Student: What is the target, and where does the binder sit?

Tutor: It is an adenylate/guanylate cyclase domain-containing protein from Burkholderiales, possibly just one domain of it. The site combines strands, loops and a short helical stretch, with both hydrophobic and polar side chains.

Student: The target sequence is: MDKRSAVVINGKSVSIEWTRSAERALVDRSRPLVVELELYFSCLVKKFVRFHDEPAGRAAVGVGDKLMLCFRSVTSTACTMEVAERLGRQPETELDTAASKQFAPKRVRLNFRGGRWQGEFWM

The starting design, a 66-residue minibinder, is: GRLRVTFTDPNTPGMLRRLTRQMIEISRDHSPAERIDIIYPHLRKIYEAKGLDVSALDSVRLEPEN

Predicted starting complex, target first:
């Protein structure tokens, strides 16, 4: 059975679920896993989930002792996925406005499989 | 209340059309008036960050529906 919790991001309740394998991997960590939830405004809106070993200046909220979440809206100068793939990851520009703080994910799901973290979120 | 979008220039870029419609969807939990105040500044900031002409946003018309 998956684990469940909830936190507040941008004044909104965010539901988080993670698998038993993810829970076991979290327990084994010496530092909290930081899960970055990114709304990427390119030629269309895309969602990315990234995993870090420390907050590194990100505004993250704790989900128990071993998990932290942060949520960002970002854009870039590139308009196409082909350009982004050809040049690698383009520099992201944060959309840090009062308007961007009106969004939050509704649901987040995490898994650990094959030695790698996996995640997905819904708005 | 729903939010209606009109693109007043038939040459409105496809990127602007797609971003606007996606912004409408992701802001759906707010009132129509709140969504207008969220979407326009956010689109403007995206266009400024990309170095694009913000006057293109003049083609985007968002109106509450009753």
């Amino acid at each position: 059975m998956d684990k469940r919790s909830a936190v507040v991001i941008n004044g909104k309740s965010v539901s988080i679920e993670w698998t038993r394998s993810a829970e076991r991997a979290l327990v084994d960590r010496s530092r909290p896993l930081v899960v970055e939830l990114e709304l990427y405004f390119s030629c269309l809106v895309k969602k990315f989930v990234r995993f870090h070993d420390e907050p590194a200046g990100r505004a993250a909220v704790g989900v128990g002792d071993k998990l932290m979440l942060c949520f960002r809206s970002v854009t870039s100068t590139a308009c196409t996925m082909e350009v982004a793939e050809r040049l690698g990851r383009q520099p992201e520009t944060e959309l840090d406005t009062a308007a961007s703080k009106q969004f939050a994910p509704k649901r987040v799901r995490l898994n650990f499989r094959g030695g790698r973290w996996q995640g997905e979120f819904w708005m | 209340g729903r939010l209606r979008v009109t693109f007043t220039d038939p040459n409105t870029p496809g990127m602007l059309r797609r971003l606007t419609r996606q912004m409408i969807e992701i802001s759906r939990d707010h009132s129509p008036a709140e969504r207008i105040d969220i979407i326009y500044p956010h689109l403007r900031k995206i266009y400024e960050a990309k170095g694009l002409d913000v006057s293109a946003l003049d083609s985007v018309r968002l109106e509450p529906e009753n």

How are substitutions assessed?

Tutor: Each step modifies the running best and is compared with it. All structures, and all gains or losses in binding, are computed rather than measured.

Student: Take K45E. In the binder's second helix, Lys45 rests against the target's Leu95 and Thr97.

Tutor: It is predicted to be tolerated, with no clear gain, so the starting design stays. Glu45 keeps both contacts and hydrogen bonds to the target's Thr97 and the backbone of Asp96. Elsewhere, binder Met23 loses target Phe103, and binder Asp29 switches its salt bridge from target Lys106 to Lys12, so gains and losses may cancel.

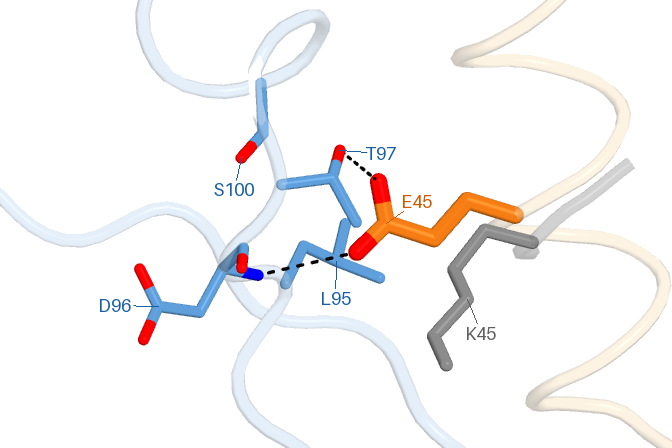
K45E beside target Leu95, Asp96, Thr97 and Ser100, with the old side chain gray, the new one orange and target residues blue. Only one of the repeated predictions is pictured each time, with dashes for its possible hydrogen bonds; some don't hold up in repeat predictions, and the text doesn't count them.

Student: What about M15L/P41Q? Binder Met15, in the first helix, lies against target Cys43 and Cys79, while Pro41, in the second, grazes target Ala99.

Tutor: The pair ranks worse and gives no reliable pose. Branched leucine may fit the cysteines less well than flexible methionine, but either substitution could be responsible.

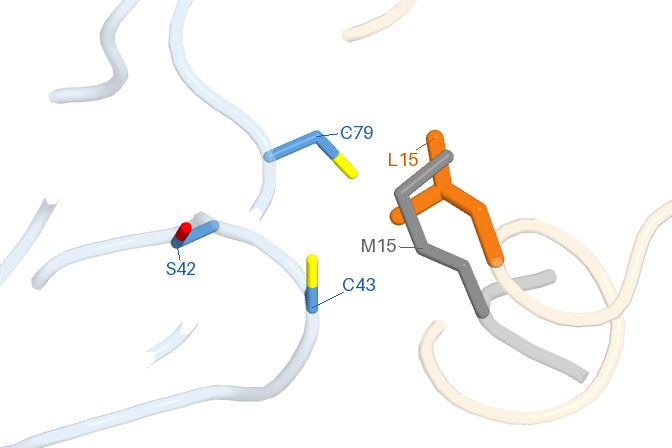
M15L near target Ser42, Cys43 and Cys79.

Student: And I26T? Ile26, in the binder's first helix, nestles among target Phe41, Phe103 and Met123.

Tutor: Predicted binding is much weaker, and the binder cannot be placed with confidence. Threonine is also branched but is smaller and carries a hydroxyl, which probably suits this hydrophobic patch poorly.

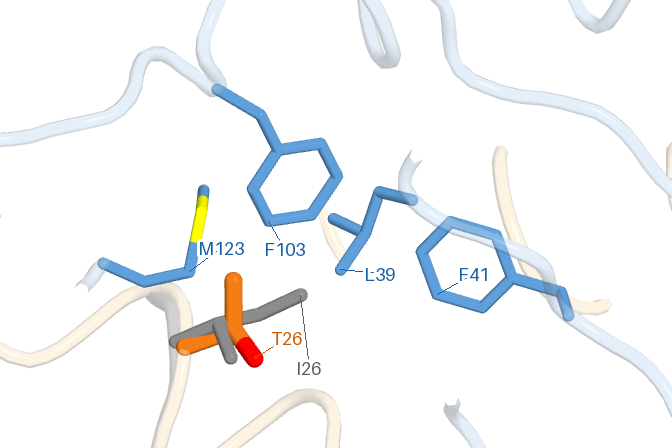
I26T among target Leu39, Phe41, Phe103 and Met123.

Student: Binder Asp29, in the loop between the helices, forms a salt bridge with target Lys106. What does D29N do?

Tutor: It is computed to be unfavorable, with no dependable pose. Asparagine has nearly the same shape but no charge, which suggests that attraction to the lysine matters.

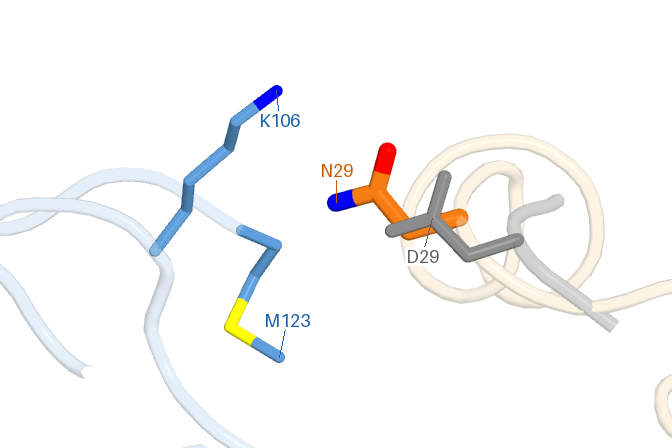
D29N near target Lys106 and Met123.

Student: Consider S27G/K50A. Ser27, in the binder's first helix, brushes target Phe103. Lys50, in the second, lies against target Ser42 and hydrogen bonds to Thr75 and the backbones of Ser76 and Ala78.

Tutor: This variant is predicted to bind worse, and its placement is uncertain. Alanine cannot make lysine's hydrogen bonds, and glycine may loosen the helix; the two effects cannot be separated here.

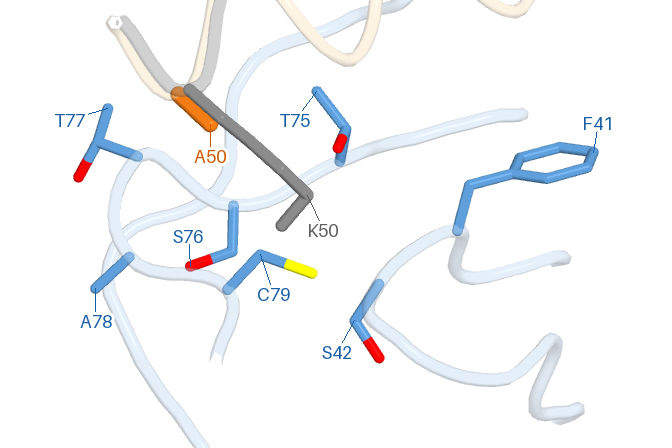
K50A beside target Ser42, Thr75, Ser76 and Ala78.

Student: How does D29Y fare, again replacing the binder's partner for target Lys106?

Tutor: It ranks worse, with no trustworthy pose. An aromatic ring can lie along a lysine, but tyrosine, like asparagine, lacks the negative charge that this position seems to need.

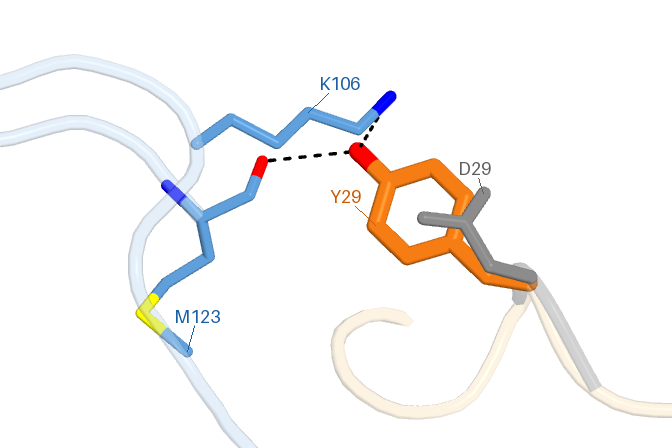
D29Y near target Lys106 and Met123.

Student: What of K45G/I46Y? Binder Lys45 contacts target Leu95 and Thr97, and neighboring Ile46 sits against target Phe41 and Leu95.

Tutor: The ranking is essentially unchanged, and the pair is not kept. Gly45 hardly reaches Leu95, Tyr46 meets Phe41 and Ser42, and the binder shifts. Its Met23 trades target Phe103 for Leu39 and Val45, while its Ile26 loses Phe41. The interface appears to accommodate the pair by rearranging.

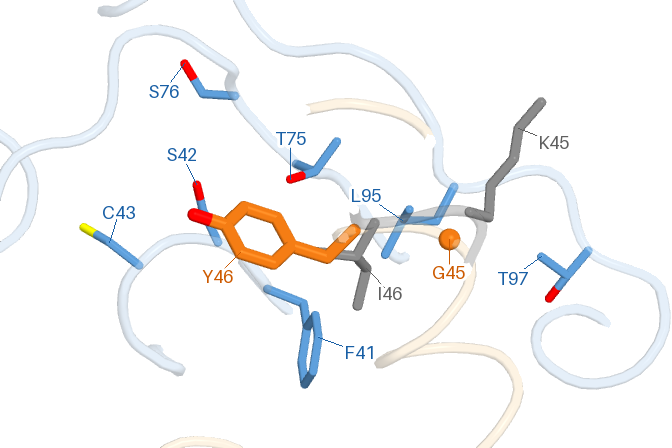
K45G/I46Y near target Phe41, Ser42, Leu95 and Thr97.

Student: Ala49, in the binder's second helix, only skims target Thr75, Thr77 and Thr93. What happens with A49M?

Tutor: It is predicted to be neutral, so the running best stands. Met49 reaches across to pack against target Thr75, Thr93 and Leu95. There seems to be room, but the added contact brings no clear benefit.

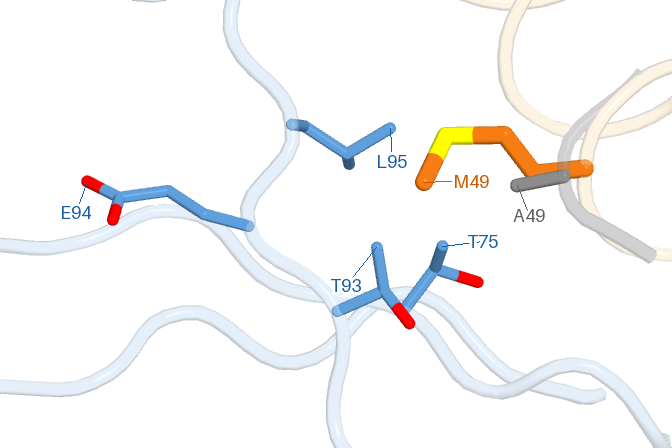
A49M beside target Thr75, Thr93, Glu94 and Leu95.

Student: And K45N/I46S, replacing the binder residues that cover target Leu95, Thr97 and Phe41?

Tutor: Predicted binding is weaker, with no convincing pose. Small, polar serine probably leaves Phe41 and Leu95 poorly covered, although Asn45 may contribute too.

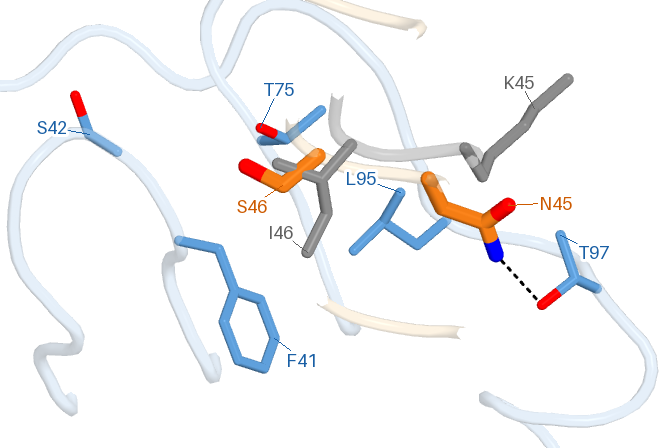
K45N/I46S near target Phe41, Leu95 and Thr97.

Student: Suppose the substitution is I46M alone, where the binder's isoleucine meets target Phe41 and Leu95.

Tutor: That is predicted to be damaging, and the pose is unresolved. Methionine is hydrophobic too, so shape or rigidity may matter. Isoleucine is not the only option, though, since tyrosine is tolerated alongside Gly45.

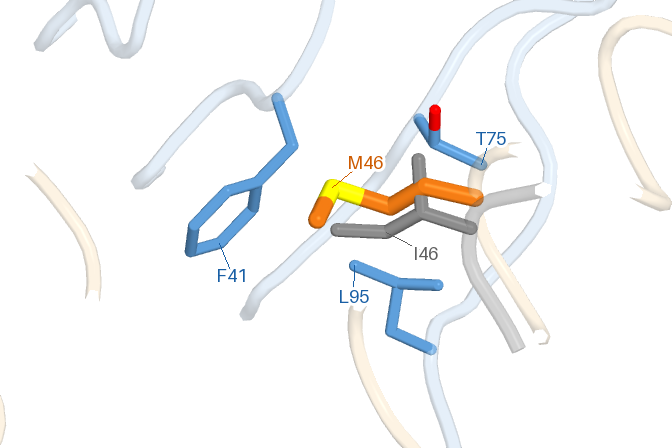
I46M near target Phe41, Thr75 and Leu95.

Student: What about R18Q/K50L? Arg18, in the binder's first helix, hydrogen bonds to the backbone of target Cys43, and binder Lys50 bonds to target Thr75, Ser76 and Ala78.

Tutor: The pair ranks far worse and cannot be positioned reliably. Leucine offers no side-chain hydrogen bonds, and glutamine is shorter than arginine. Both polar anchors may be lost, though their shares are unknown.

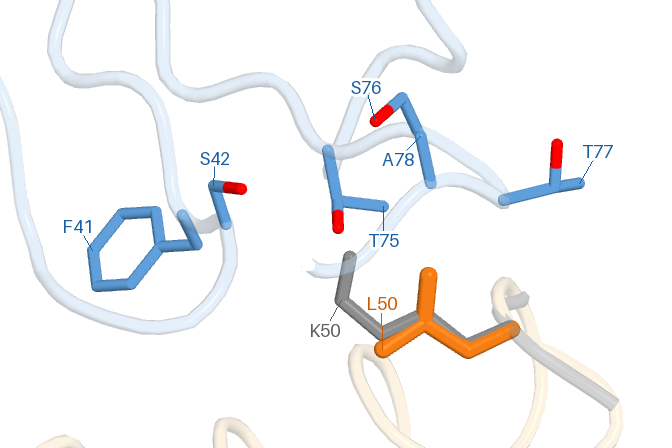
K50L, laid onto the earlier design's pose, near target Ser42, Thr75, Ser76 and Ala78.

Student: Now M15L/S27D. Binder Met15 touches target Cys43 and Cys79, and binder Ser27 sits at the edge of target Phe103.

Tutor: It is computed to be strongly unfavorable, without a credible pose. Aspartate would bring a charge close to the hydrophobic patch, which may be costly. Leu15 appears in both this and an earlier weaker pair, but neither isolates it.

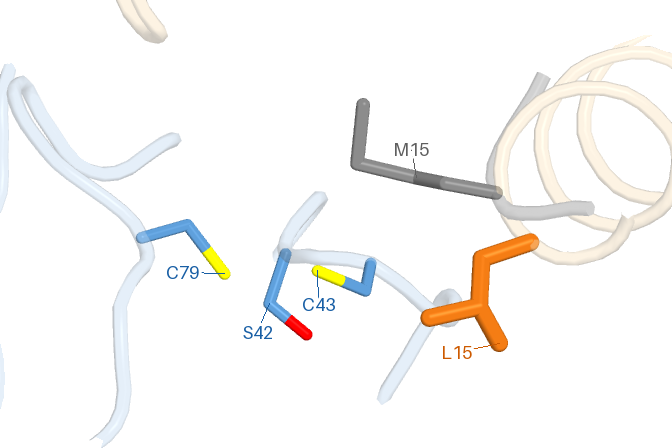
M15L beside target Ser42, Cys43 and Cys79.

Student: His42, in the binder's second helix, presses against target Phe41, Leu95, Ser100 and Phe103. What does H42T give?

Tutor: Predicted binding is much stronger, and this becomes the running best. Thr42 only lightly touches target Leu95, Ala99, Ser100 and Phe103, while binder Pro41 now settles against Ala99. Perhaps the bulky, polar ring crowds this spot and a smaller residue lets the helix seat better. A residue with many contacts need not be helping.

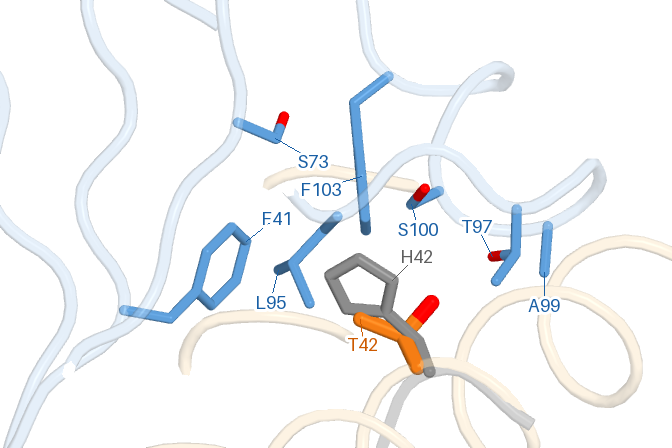
H42T among target Phe41, Leu95, Ala99, Ser100 and Phe103.

Student: With Thr42 carried forward, how does I46M do, at the binder position facing target Phe41 and Leu95?

Tutor: It ranks far worse. Met46 still contacts both, and binder Lys50 even gains a hydrogen bond to the backbone of target Phe41, so the contacts do not explain the drop. Methionine's greater flexibility might account for it in both backgrounds.

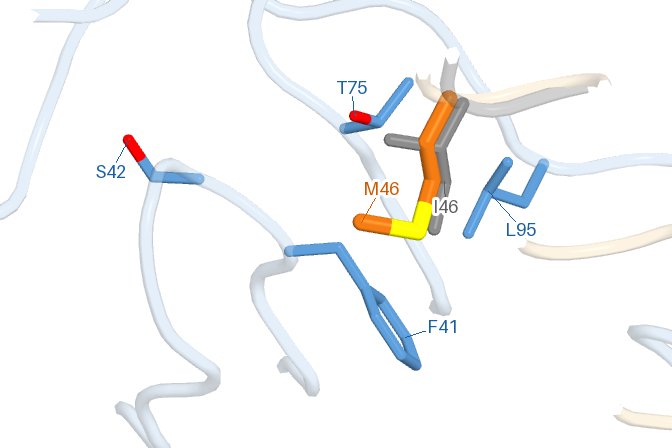
I46M beside target Phe41, Ser42, Thr75 and Leu95.

Student: Take R28E/H30T, in the binder's loop. Arg28 hydrogen bonds to the backbone of target Met123 but lies near the like charge of Lys106. His30 hydrogen bonds to target Lys12 and to the backbone of Gln102, against which it also rests.

Tutor: Together they are predicted to be highly damaging. Glu28 finds no stable partner, and Thr30 scarcely reaches Lys12. The loop's lost hydrogen bonds are a plausible cause, but neither substitution can be singled out.

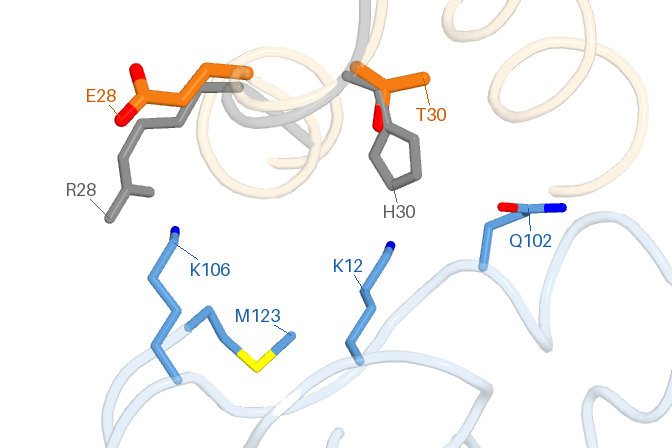
R28E/H30T near target Lys12, Gln102, Lys106 and Met123.

Student: What does M15A do to the binder's contact with target Cys43 and Cys79?

Tutor: The design is predicted to bind worse. Ala15 keeps Cys43 but no longer reaches Cys79, and binder Arg18 loses its hydrogen bond to the Cys43 backbone. Methionine's length probably helps steady this end of the helix.

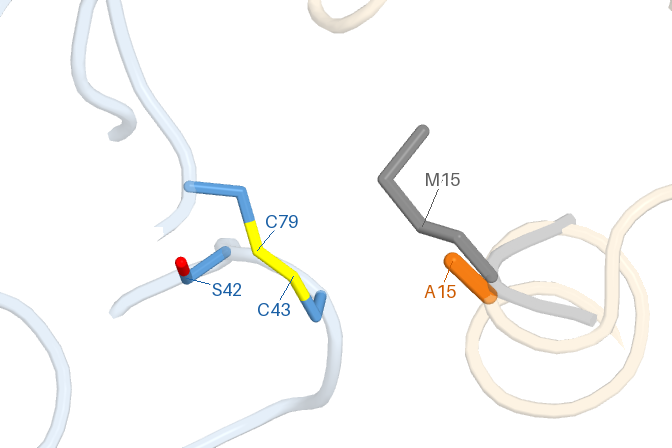
M15A near target Ser42, Cys43 and Cys79.

Student: Gln22, in the binder's first helix, lies against target Val45 and hydrogen bonds to its backbone. What about Q22M?

Tutor: Predicted binding is far weaker. Met22 retains the packing but not the hydrogen bond. Binder Leu19 also loses target Cys43 and Leu44, and binder Met15 loses Cys79, suggesting that the glutamine's bond holds the helix in register.

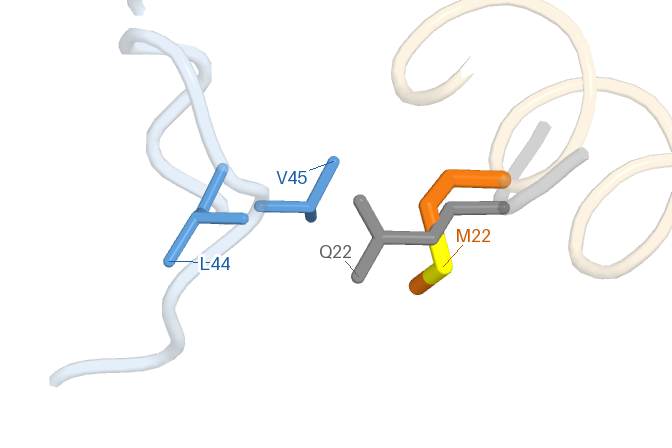
Q22M beside target Leu44 and Val45.

Student: And K50W? In the running best, binder Lys50 rests on target Ser42 and hydrogen bonds to both the side chain and backbone of Ser76.

Tutor: It is computed to be very unfavorable, and no clear pose emerges. A rigid, bulky ring probably cannot imitate a slender chain with a charged tip. That agrees with the pairs containing Ala50 and Leu50, and here the position is changed alone.

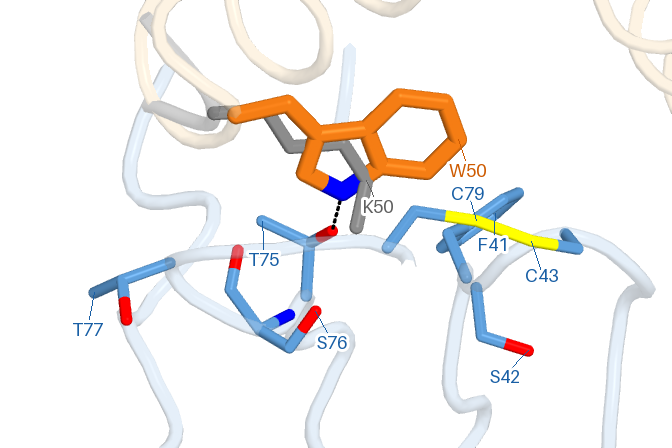
K50W near target Ser42, Thr75, Ser76 and Thr77.

Student: What about R28S/K45E? Binder Arg28 bonds to the backbone of target Met123, close to the positive Lys106, and binder Lys45 lies on target Leu95 and Thr97.

Tutor: The pair is predicted to be advantageous and becomes the running best. Ser28 gives up the Met123 bond and just grazes Lys106, presumably easing repulsion. Glu45 keeps the packing and hydrogen bonds to target Thr97, Ser100 and the Asp96 backbone. Binder Asp29 adds a salt bridge to target Lys12. K45E alone is neutral in the starting design, but Thr42 is now present, so the credit cannot be assigned to either substitution.

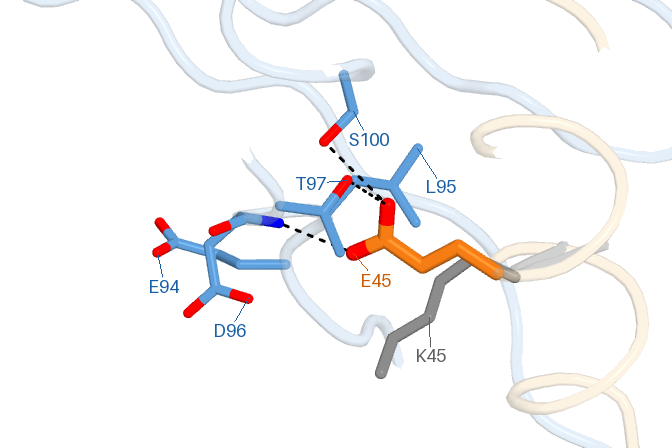
K45E beside target Leu95, Asp96, Thr97 and Ser100.

Student: Which design is best overall?

Tutor: The one carrying R28S/H42T/K45E, which ranks far better than the start and has a confidently predicted interface. Its sequence is: GRLRVTFTDPNTPGMLRRLTRQMIEISSDHSPAERIDIIYPTLREIYEAKGLDVSALDSVRLEPEN

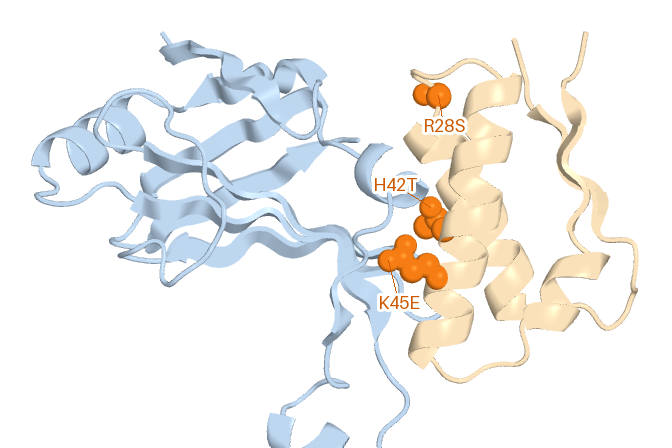
The whole final complex, with the target pale blue, the binder pale orange and side chains that differ from the start as orange spheres.

Student: So what does this target want from a binder?

Tutor: The predictions favor a well-fitted hydrophobic center, with binder Leu19, Met23, Ile26 and Ile46 around target Phe41, and Met23 and Ile26 also covering Phe103. They favor a long side chain like methionine at binder position 15, beside target Cys43, and a small one like threonine at 42, which in the final design hydrogen bonds to the backbone of target Ser100.

Around that center they favor specific polar partners: binder Gln22 for the target's Val45 backbone, Lys50 for its Ser76, and Asp29 for its Lys12 and Lys106. Binder Ser28 and Glu45 are favored as a pair, while support for keeping Arg18 and His30 comes only from combined substitutions.

They argue against a small polar residue at binder position 26, histidine at 42, methionine at 46, removing the charge at 29, and exchanging the hydrogen-bonding side chains at 22 or 50 for hydrophobic ones. Extra contact, as with Met49, does not by itself strengthen predicted binding.